User: How does an antibody grip a surface where charged side chains, many of them lysines, lie beside exposed hydrophobic ones? That is the problem at this site on a Campylobacter phage tail assembly protein.

Target sequence: MAKAKSNVVEENGNQYTVIALSDGREIKIRHPKGKDLRFAMNGSGGNDADIVFKLSSTLTCLSLDELDELQAKDCSLIIKEVAAFLA

Starting antibody Fv: VH: QVQLVQSGAEVKKPGASVKVSCKGSGYKVSYSGIHWVRQAPGQRLEWIGEIAMLFADAYYNQKFKGRVTLTVDISASTAYMELSSLRSEDTAVYYCAREYHKVGEPDRLDVWGQGTLVTVSS VL: DVVMTQSPLSLPVTPGEPASISCRSSQSLLSSNGNNMLNWYLQKPGQSPQLLIYGGSNRASGVPDRFSGSGSGTDFTLKISRVEAEDVGVYYCMQSLAYPDTFGQGTKVEIK

Predicted complex (target, then binder):
């Protein structure tokens, strides 16, 4: 089974990581700026999971409910890519 | 200094289980993955599985189907590998390794633990 | 599973001379984003593996420039321009394109 792969594209001055979900959809993850990180940390109390989910929502433009509805392996792919920006 | 420190050597009888720990330090453990790799005497390296630390998402080599369980304790910055129903061919050194992930670059195992010898004998 | 085949399996070398190790995969390791998902590791006697080359040709931090990697797709080569005593050990190629990750047989480099 092939691992999921990602590409980087540029649109309108922003960089995006593009990943393919198991159902064939493509998800664009905008590369964050400092303000995105600050927003994700605000009100999260240092909880890494809350920070990553909030950042994922911001960078994919999926609501938290939409992220919750993804298959677990698809959500994990998004989370892995987003967590790398925090590493 | 990024470091992975594993638990000590184990001697087990066939049919028993073993749980090896891997404690990370010097980096934000929550945002990285941990891989497990073993090496039987005189044999090549063999991939066991990987786990994303933050949500404990694990992927397993099907060769070990149902016998291996990867878990994490985020508060202790520690990953665990448990191998059950041990056989003599499970005698090996077990390594943990940190996955370095950067967008647009190939993933790689950039830091390895010191290894844990597990000996299975009757 | 992706089969990784190394040659030679044993490589005695004279210090100061070059060494070359081949790694071939049963399928292309070139990902859709253009990266070769092939890494090289060195396991020195009694030690854990250490990363040497990632993505076929990129040296890891702290790796001397006498080590170089090349190749793409299914055929990869690791070269040591001048072998030193500290370079002895077993060299492994590893693919990470498809589950499960798989390693080559290893190439034991030793001083003759």
């Amino acid at each position: 089974m092939a691992k999921a792969k990602s590409n980087v594209v540029e649109e309108n001055g922003n960089q995006y990581t593009v990943i393919a979900l198991s159902d064939g959809r493509e998800i664009k993850i905008r590369h964050p700026k400092g303000k995105d990180l600050r927003f994700a940390m605000n009100g999260s109390g240092g909880n890494d999971a809350d920070i990553v989910f909030k950042l994922s929502s911001t960078l994919t433009c999926l609501s938290l409910d939409e992220l919750d509805e993804l298959q677990a392996k698809d959500c994990s792919l998004i989370i892995k890519e987003v967590a790398a920006f925090l590493a | 200094q990024v470091q992975l420190v594993q638990s000590g050597a184990e001697v087990k009888k066939p049919g028993a289980s073993v749980k090896v720990s891997c404690k990370g330090s010097g980096y934000k453990v929550s945002y990285s993955g941990i891989h497990w790799v073993r090496q039987a005497p005189g044999q090549r390296l063999e991939w066991i599985g990987e786990i994303a630390m933050l949500f404990a998402d694990a992927y397993y080599n099907q060769k070990f189907k149902g016998r291996v369980t990867l878990t994490v304790d985020i508060s202790a910055s520690t990953a665990y590998m448990e191998l059950s129903s041990l056989r003599s061919e499970d005698t090996a050194v077990y390594y943990c390794a940190r996955e370095y992930h950067k967008v647009g670059e190939p993933d790689r195992l950039d830091v390895w633990g010191q290894g844990t010898l597990v000996t299975v004998s009757s | 599973d992706v089969v990784m085949t190394q040659s030679p399996l044993s490589l005695p070398v004279t210090p100061g001379e070059p060494a070359s190790i081949s790694c071939r995969s049963s399928q292309s390791l070139l990902s859709s984003n253009g990266n070769n998902m092939l890494n090289w590791y060195l396991q020195k006697p009694g030690q854990s593996p250490q990363l040497l080359i990632y993505g076929g040709s990129n040296r890891a931090s702290g790796v001397p420039d006498r080590f170089s990697g090349s190749g793409s797709g299914t055929d990869f080569t690791l070269k040591i321009s001048r072998v030193e005593a500290e370079d002895v050990g077993v060299y492994y190629c590893m693919q990470s394109l498809a589950y499960p990750d798989t390693f080559g047989q290893g190439t034991k480099v030793e001083i003759k």

Advisor: It has to cover nonpolar surface while compensating any charges it takes out of water. All structures and binding effects here come from computation, not measurement. H: and L: mark the antibody's heavy and light chains, and target residues have no prefix. Numbering is sequential along each chain.

User: What does H:His101→Lys do in CDR-H3?

Advisor: It gives a poorer predicted binder, so the starting design remains the current lead. The histidine rests against Lys80 and Glu81 and hydrogen-bonds to Glu81. The variant cannot be placed reliably, so repulsion between the new lysine and Lys80 is only a possibility.

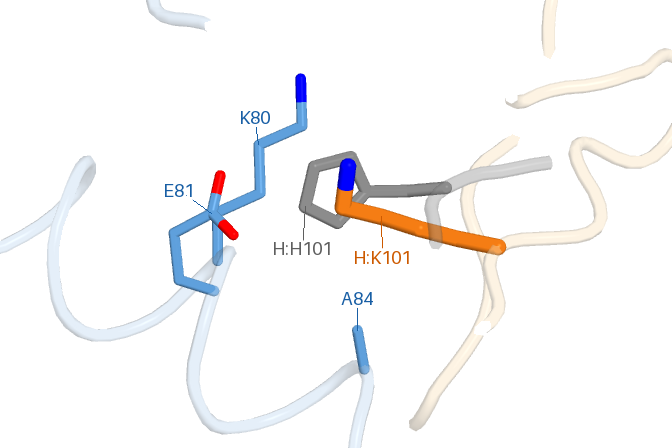
H:His101→Lys near Lys80, Glu81 and Ala84, with the old side chain gray, the new one orange and target residues blue. The close-ups each come from a single predicted structure, whose polar contacts are dashed; the discussion ignores those that don't recur across predictions.

User: And H:Tyr59→Glu/H:Glu99→Arg, in CDR-H2 and CDR-H3?

Advisor: Predicted affinity is far lower, and the pair is dropped. In the current lead, H:Tyr59 only grazes Lys73, while H:Glu99 forms a salt bridge with Lys80. Arginine would turn that attraction into repulsion, but the variant's pose is uncertain and neither mutation is tested alone.

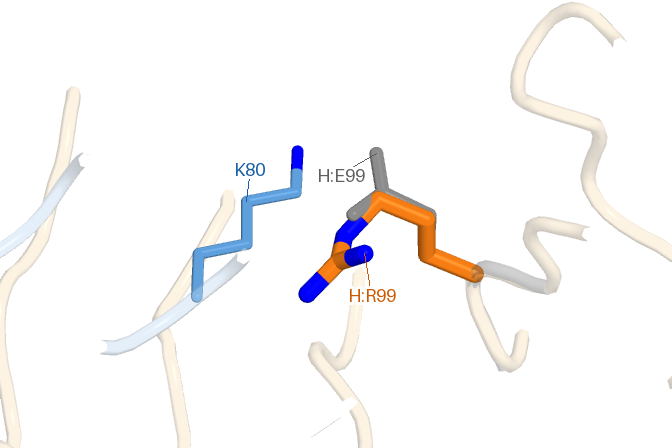
H:Glu99→Arg beside Lys80, with the variant laid onto the earlier design's pose.

User: What about H:Gly33→Thr/L:Ser31→His, in the first CDR of each chain?

Advisor: This is a predicted gain, and the variant becomes the current lead. H:Thr33 brushes Lys80, where glycine has no steady contact, and L:His31 lies against Lys5 as serine does. Lys80 switches its salt bridge from H:Asp107 to H:Glu50, and H:Tyr59 settles against Lys73. The benefit could come from either mutation or both.

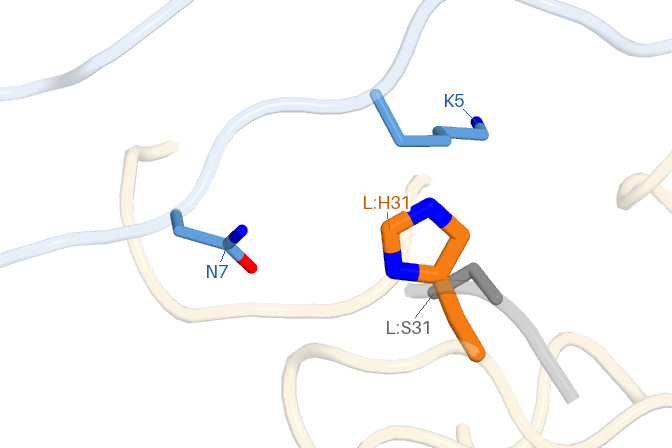
L:Ser31→His with the target's Lys5 and Asn7.

User: How does H:His101→Glu/L:His31→Gln compare?

Advisor: It is a much poorer predicted binder, so both histidines stay. H:Glu101 gives up the contacts with Lys80 and Glu81 and just reaches Ala84, while L:Gln31 keeps only a marginal touch on Lys5. Repulsion from Glu81 may contribute, though the two mutations' effects cannot be separated.

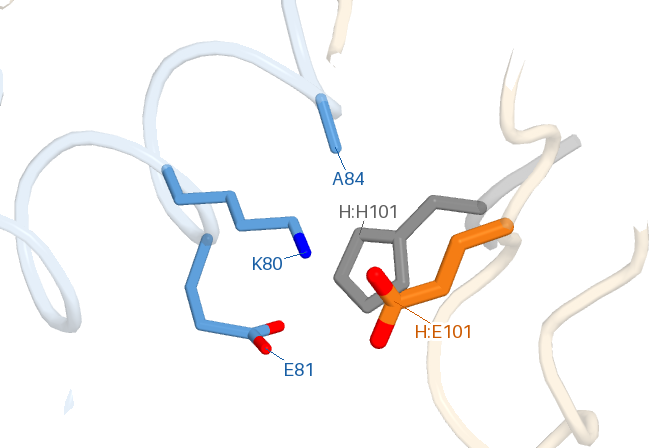
H:His101→Glu with Lys80, Glu81 and Ala84.

User: What happens with H:Tyr31→Leu in CDR-H1?

Advisor: Predicted affinity is about the same, and tyrosine is retained. It hydrogen-bonds to Asp48 and nestles among Asp48, Val52, Ala83, Leu86 and Ala87. Leucine still meets Asp48, Ala83 and Leu86, although the hydrogen bond and the H:Glu50 bridge to Lys80 disappear. This suggests that hydrophobic bulk matters more here than the hydroxyl.

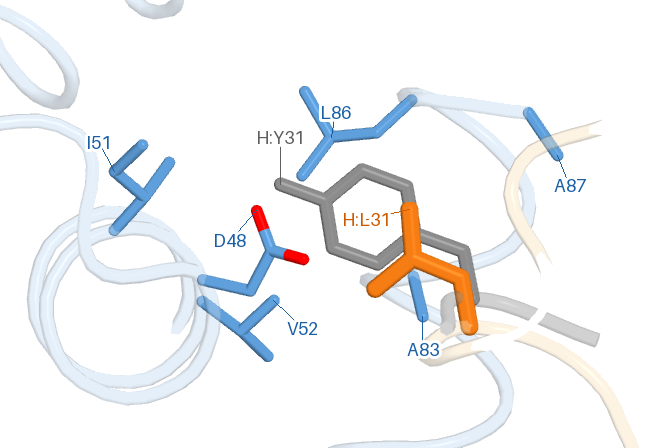
H:Tyr31→Leu among Asp48, Val52, Ala83, Leu86 and Ala87.

User: And L:Met37→Tyr in CDR-L1?

Advisor: A large predicted gain makes this the current lead. Both side chains lie against Lys5, but with tyrosine that lysine also gains a backbone hydrogen bond from L:Ser96 and packing from L:Leu97. A flat ring may hold the lysine's hydrocarbon stretch more firmly than flexible methionine does. Elsewhere, H:Asp57 meets Lys73, H:Tyr31 leaves Ala87, and H:Glu50 loses its bridge to Lys80.

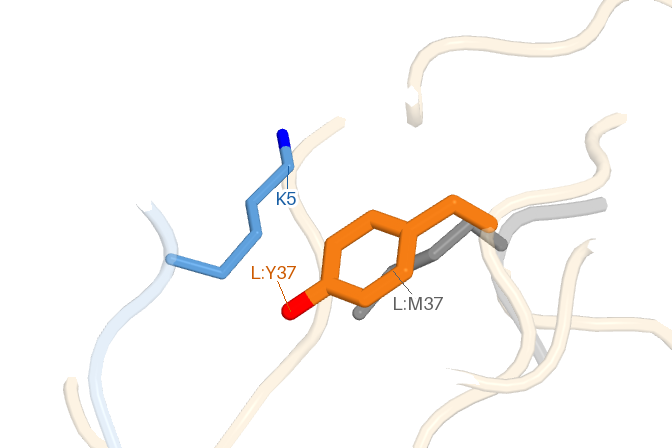
L:Met37→Tyr beside the target's Lys5.

User: What does L:His31→Asp do in the same loop?

Advisor: The predicted effect is strongly negative, and histidine stays. Aspartate might seem a natural partner for Lys5, yet it makes no lasting target contact in place of histidine's packing. H:Glu50 also loses Lys3, and H:Asp57 loses Lys73 and Ser76, which new contacts elsewhere apparently fail to offset. An opposite charge nearby does not guarantee a salt bridge.

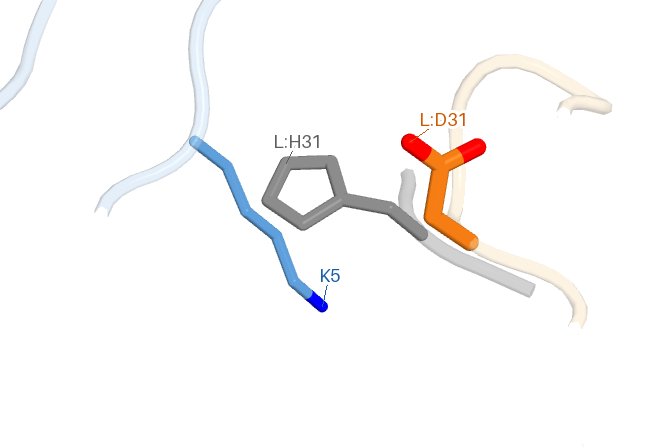
L:His31→Asp with the target's Lys5.

User: How about L:Ser96→Asn in CDR-L3?

Advisor: The predicted effect is neutral, so the current lead stands. Either residue hydrogen-bonds to Lys5 through its backbone, which may explain why the side chain matters little. H:His101 loses its packing against Lys80 without an evident cost.

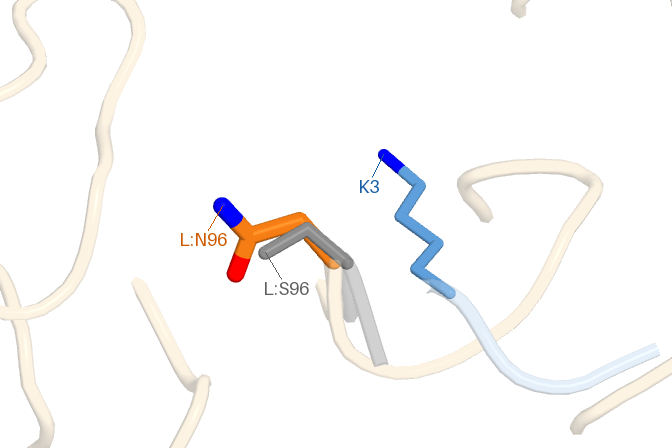
L:Ser96→Asn near the target's Lys3.

User: And H:Ala52→Phe in CDR-H2?

Advisor: This variant is a better predicted binder and takes over as the current lead. Alanine has no stable contact with the target, whereas phenylalanine reaches Ile79 and Lys80 on a helix. The ring probably fills unused space, covering both the isoleucine and the nonpolar part of the lysine.

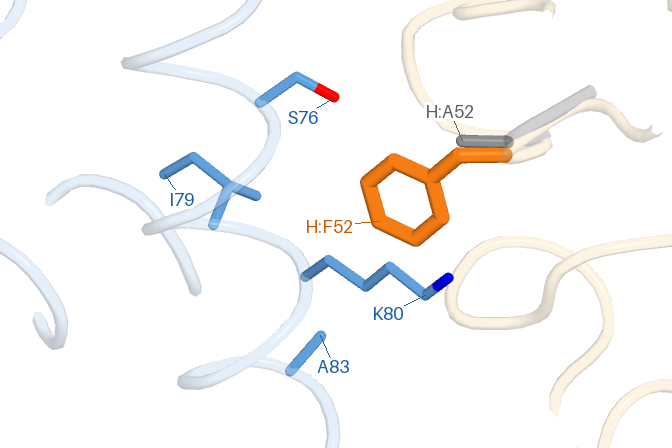
H:Ala52→Phe with Ser76, Ile79, Lys80 and Ala83.

User: What does L:Ser96→Asn do on this background?

Advisor: Predicted affinity again hardly moves, and serine stays. The backbone hydrogen bond to Lys5 persists, and the amide adds no new contact.

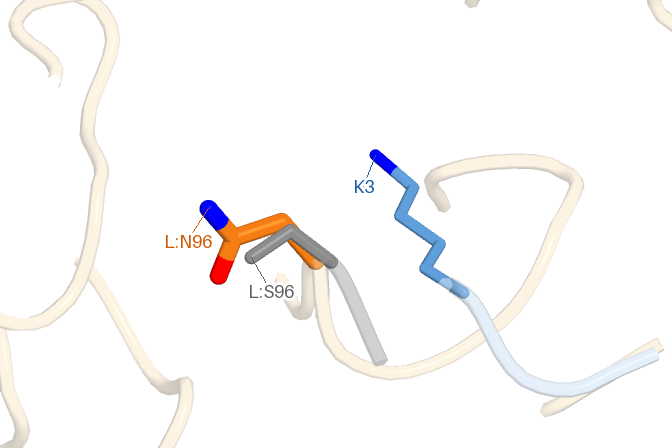
L:Ser96→Asn shown with Lys3.

User: What about L:Tyr37→Arg/L:Asp101→Lys, in CDR-L1 and CDR-L3?

Advisor: The pair brings a large predicted loss and is discarded. Tyrosine's packing against Lys5 and aspartate's salt bridge with Lys3 both vanish, and neither replacement engages the target steadily. The pose shifts, parting H:Glu50 from Lys3 and H:Asp57 from Lys73. Added positive charge facing lysines is a plausible cause, though each mutation's share is unknown.

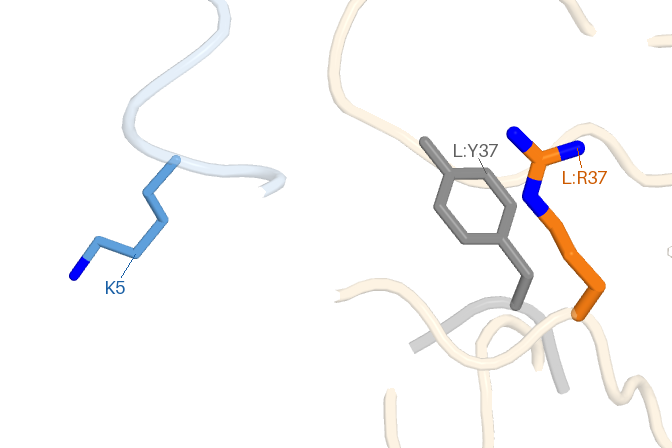
L:Tyr37→Arg with the target's Lys5.

User: And H:Ala58→Thr/L:Ser96→Asn, in CDR-H2 and CDR-L3?

Advisor: There is no appreciable predicted change, so neither is kept. H:Ala58 hydrogen-bonds to Lys73 and L:Ser96 to Lys5, both through main-chain atoms, and the replacements preserve those bonds.

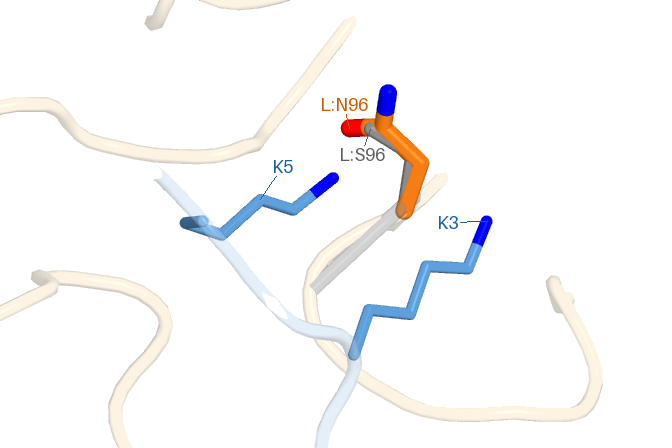
L:Ser96→Asn with Lys3 and Lys5.

User: How does H:Tyr31→Gln fare?

Advisor: Predicted affinity is much lower, and tyrosine remains. In the current lead it contacts Asp48, Ala83 and Leu86 and hydrogen-bonds to the Asp48 backbone. Glutamine holds on only to Ala83. Since leucine is tolerated in the earlier variant, glutamine's polarity seems a likelier problem than the missing ring.

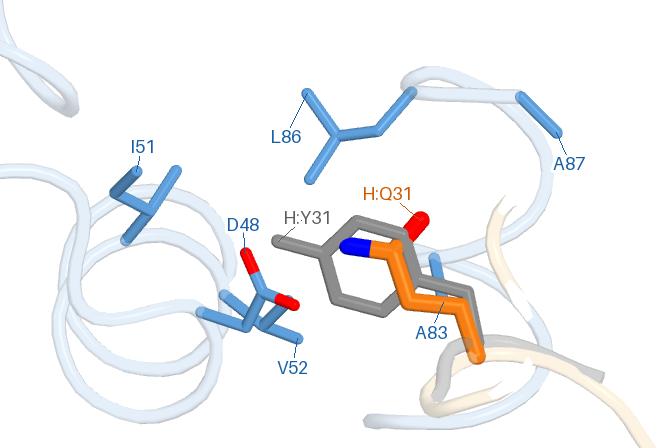
H:Tyr31→Gln among Asp48, Val52, Ala83 and Leu86.

User: What about H:Tyr31→Ala/H:Leu54→Gln, in CDR-H1 and CDR-H2?

Advisor: That is a far poorer predicted binder, leaving the current lead in place. Alanine reduces tyrosine's contacts to a faint touch on Ala83. H:Leu54 sits against Asp48 and Ala49, while glutamine merely skims Ala49. Hydrogen bonds from H:Ser30 to Asp48 and from H:Asp57 to Ser76 also go. Lost hydrophobic coverage fits this result, without showing which mutation costs more.

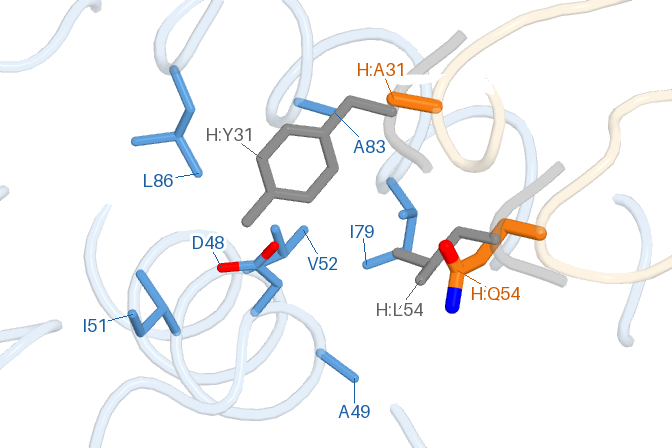
H:Tyr31→Ala/H:Leu54→Gln with Asp48, Ala49, Val52, Ala83 and Leu86.

User: And H:Ala58→Thr alone?

Advisor: Its predicted effect is negligible, so alanine stays. The backbone bond to Lys73 survives, and a new contact between H:Tyr59 and Met1 brings no clear benefit.

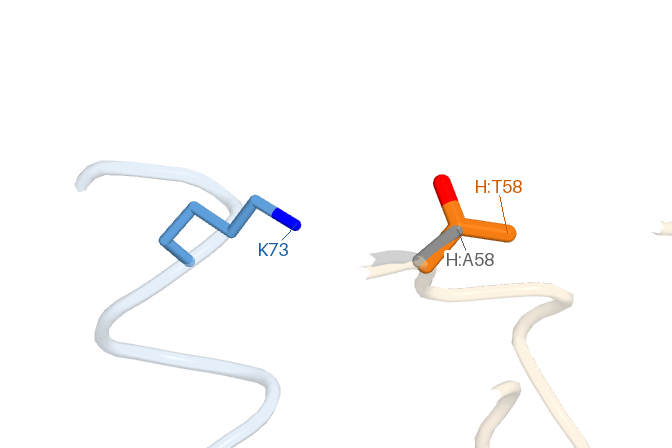
H:Ala58→Thr beside Lys73.

User: What does L:Tyr99→Trp do in CDR-L3?

Advisor: It gives a comparable predicted binder and is not carried forward. Both residues lie against Lys3 and share a backbone-to-backbone hydrogen bond with Met1. Tryptophan also covers Ala2, but the extra surface appears to add little.

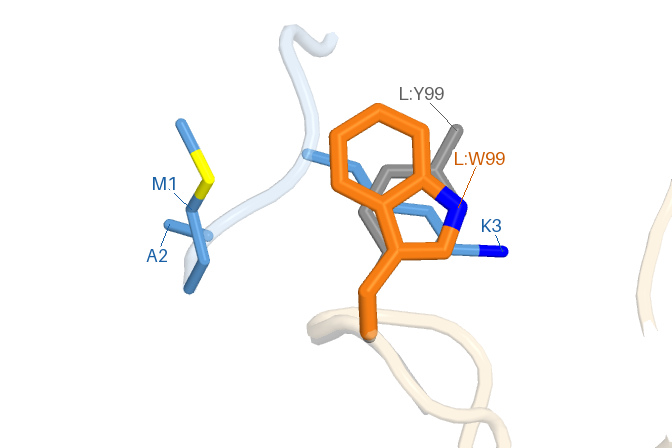
L:Tyr99→Trp with Met1, Ala2 and Lys3.

User: How about H:Phe55→Val in CDR-H2?

Advisor: Predicted affinity is higher, making this the current lead. Phenylalanine presses against Phe53, Ser76 and Ile79, which valine only brushes. H:Leu54 gains contact with Val52, while H:Tyr31 loses its hydrogen bond to the Asp48 backbone. A smaller residue might let the loop settle better, but the contacts do not clearly explain the result.

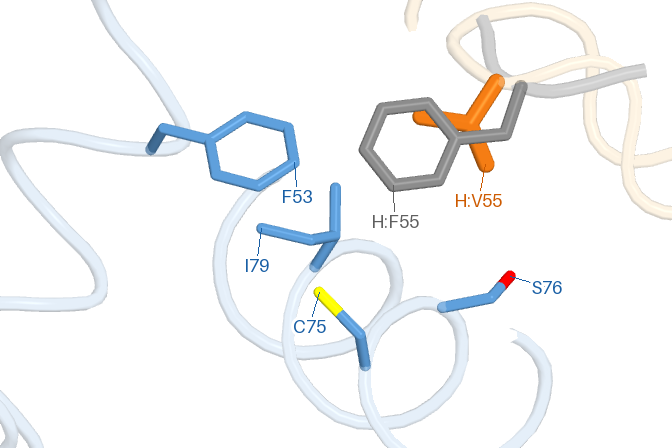
H:Phe55→Val with Phe53, Cys75, Ser76 and Ile79.

User: Which design is best overall?

Advisor: That last variant, a far better predicted binder than the start. It carries H:Gly33→Thr/H:Ala52→Phe/H:Phe55→Val/L:Ser31→His/L:Met37→Tyr, and its interface is modelled with confidence.

Final sequence: VH: QVQLVQSGAEVKKPGASVKVSCKGSGYKVSYSTIHWVRQAPGQRLEWIGEIFMLVADAYYNQKFKGRVTLTVDISASTAYMELSSLRSEDTAVYYCAREYHKVGEPDRLDVWGQGTLVTVSS VL: DVVMTQSPLSLPVTPGEPASISCRSSQSLLHSNGNNYLNWYLQKPGQSPQLLIYGGSNRASGVPDRFSGSGSGTDFTLKISRVEAEDVGVYYCMQSLAYPDTFGQGTKVEIK

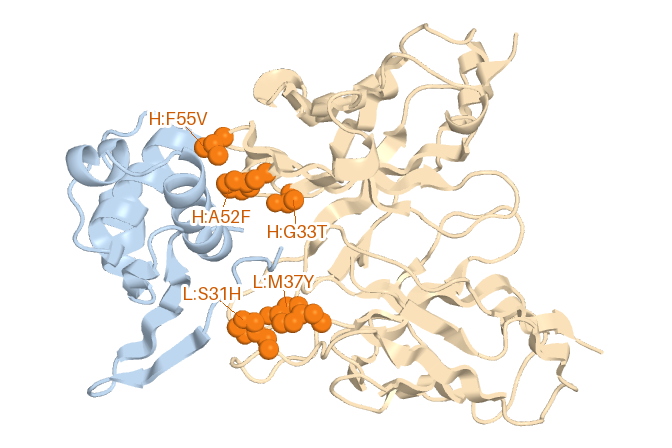
The final complex, with the target pale blue, the binder pale orange and side chains that differ from the start as orange spheres.

User: So what does this target want from a binder?

Advisor: The predictions favor meeting its lysines with both rings and acids. Lys5 is flanked by L:Tyr37, the clearest single predicted gain, and by L:His31. Salt bridges join H:Glu50 and L:Asp101 to Lys3, H:Asp107 to Lys5, H:Asp57 to Lys73 and H:Glu99 to Lys80, though none of these acids is tested alone.

On the helices, they favor a bulky hydrophobic residue like H:Tyr31, an aromatic one like H:Phe52 and a compact one like H:Val55. H:Leu54 adds nonpolar cover, and H:His101 spans Lys80 and Glu81. H:Ala58, L:Ser96 and L:Tyr99 hydrogen-bond through their backbones and tolerate the replacements tried.

The predictions argue against adding positive charge near the target's lysines, trading L:His31 for aspartate, or putting a polar side chain such as glutamine against the hydrophobic patch around Ala83 and Leu86.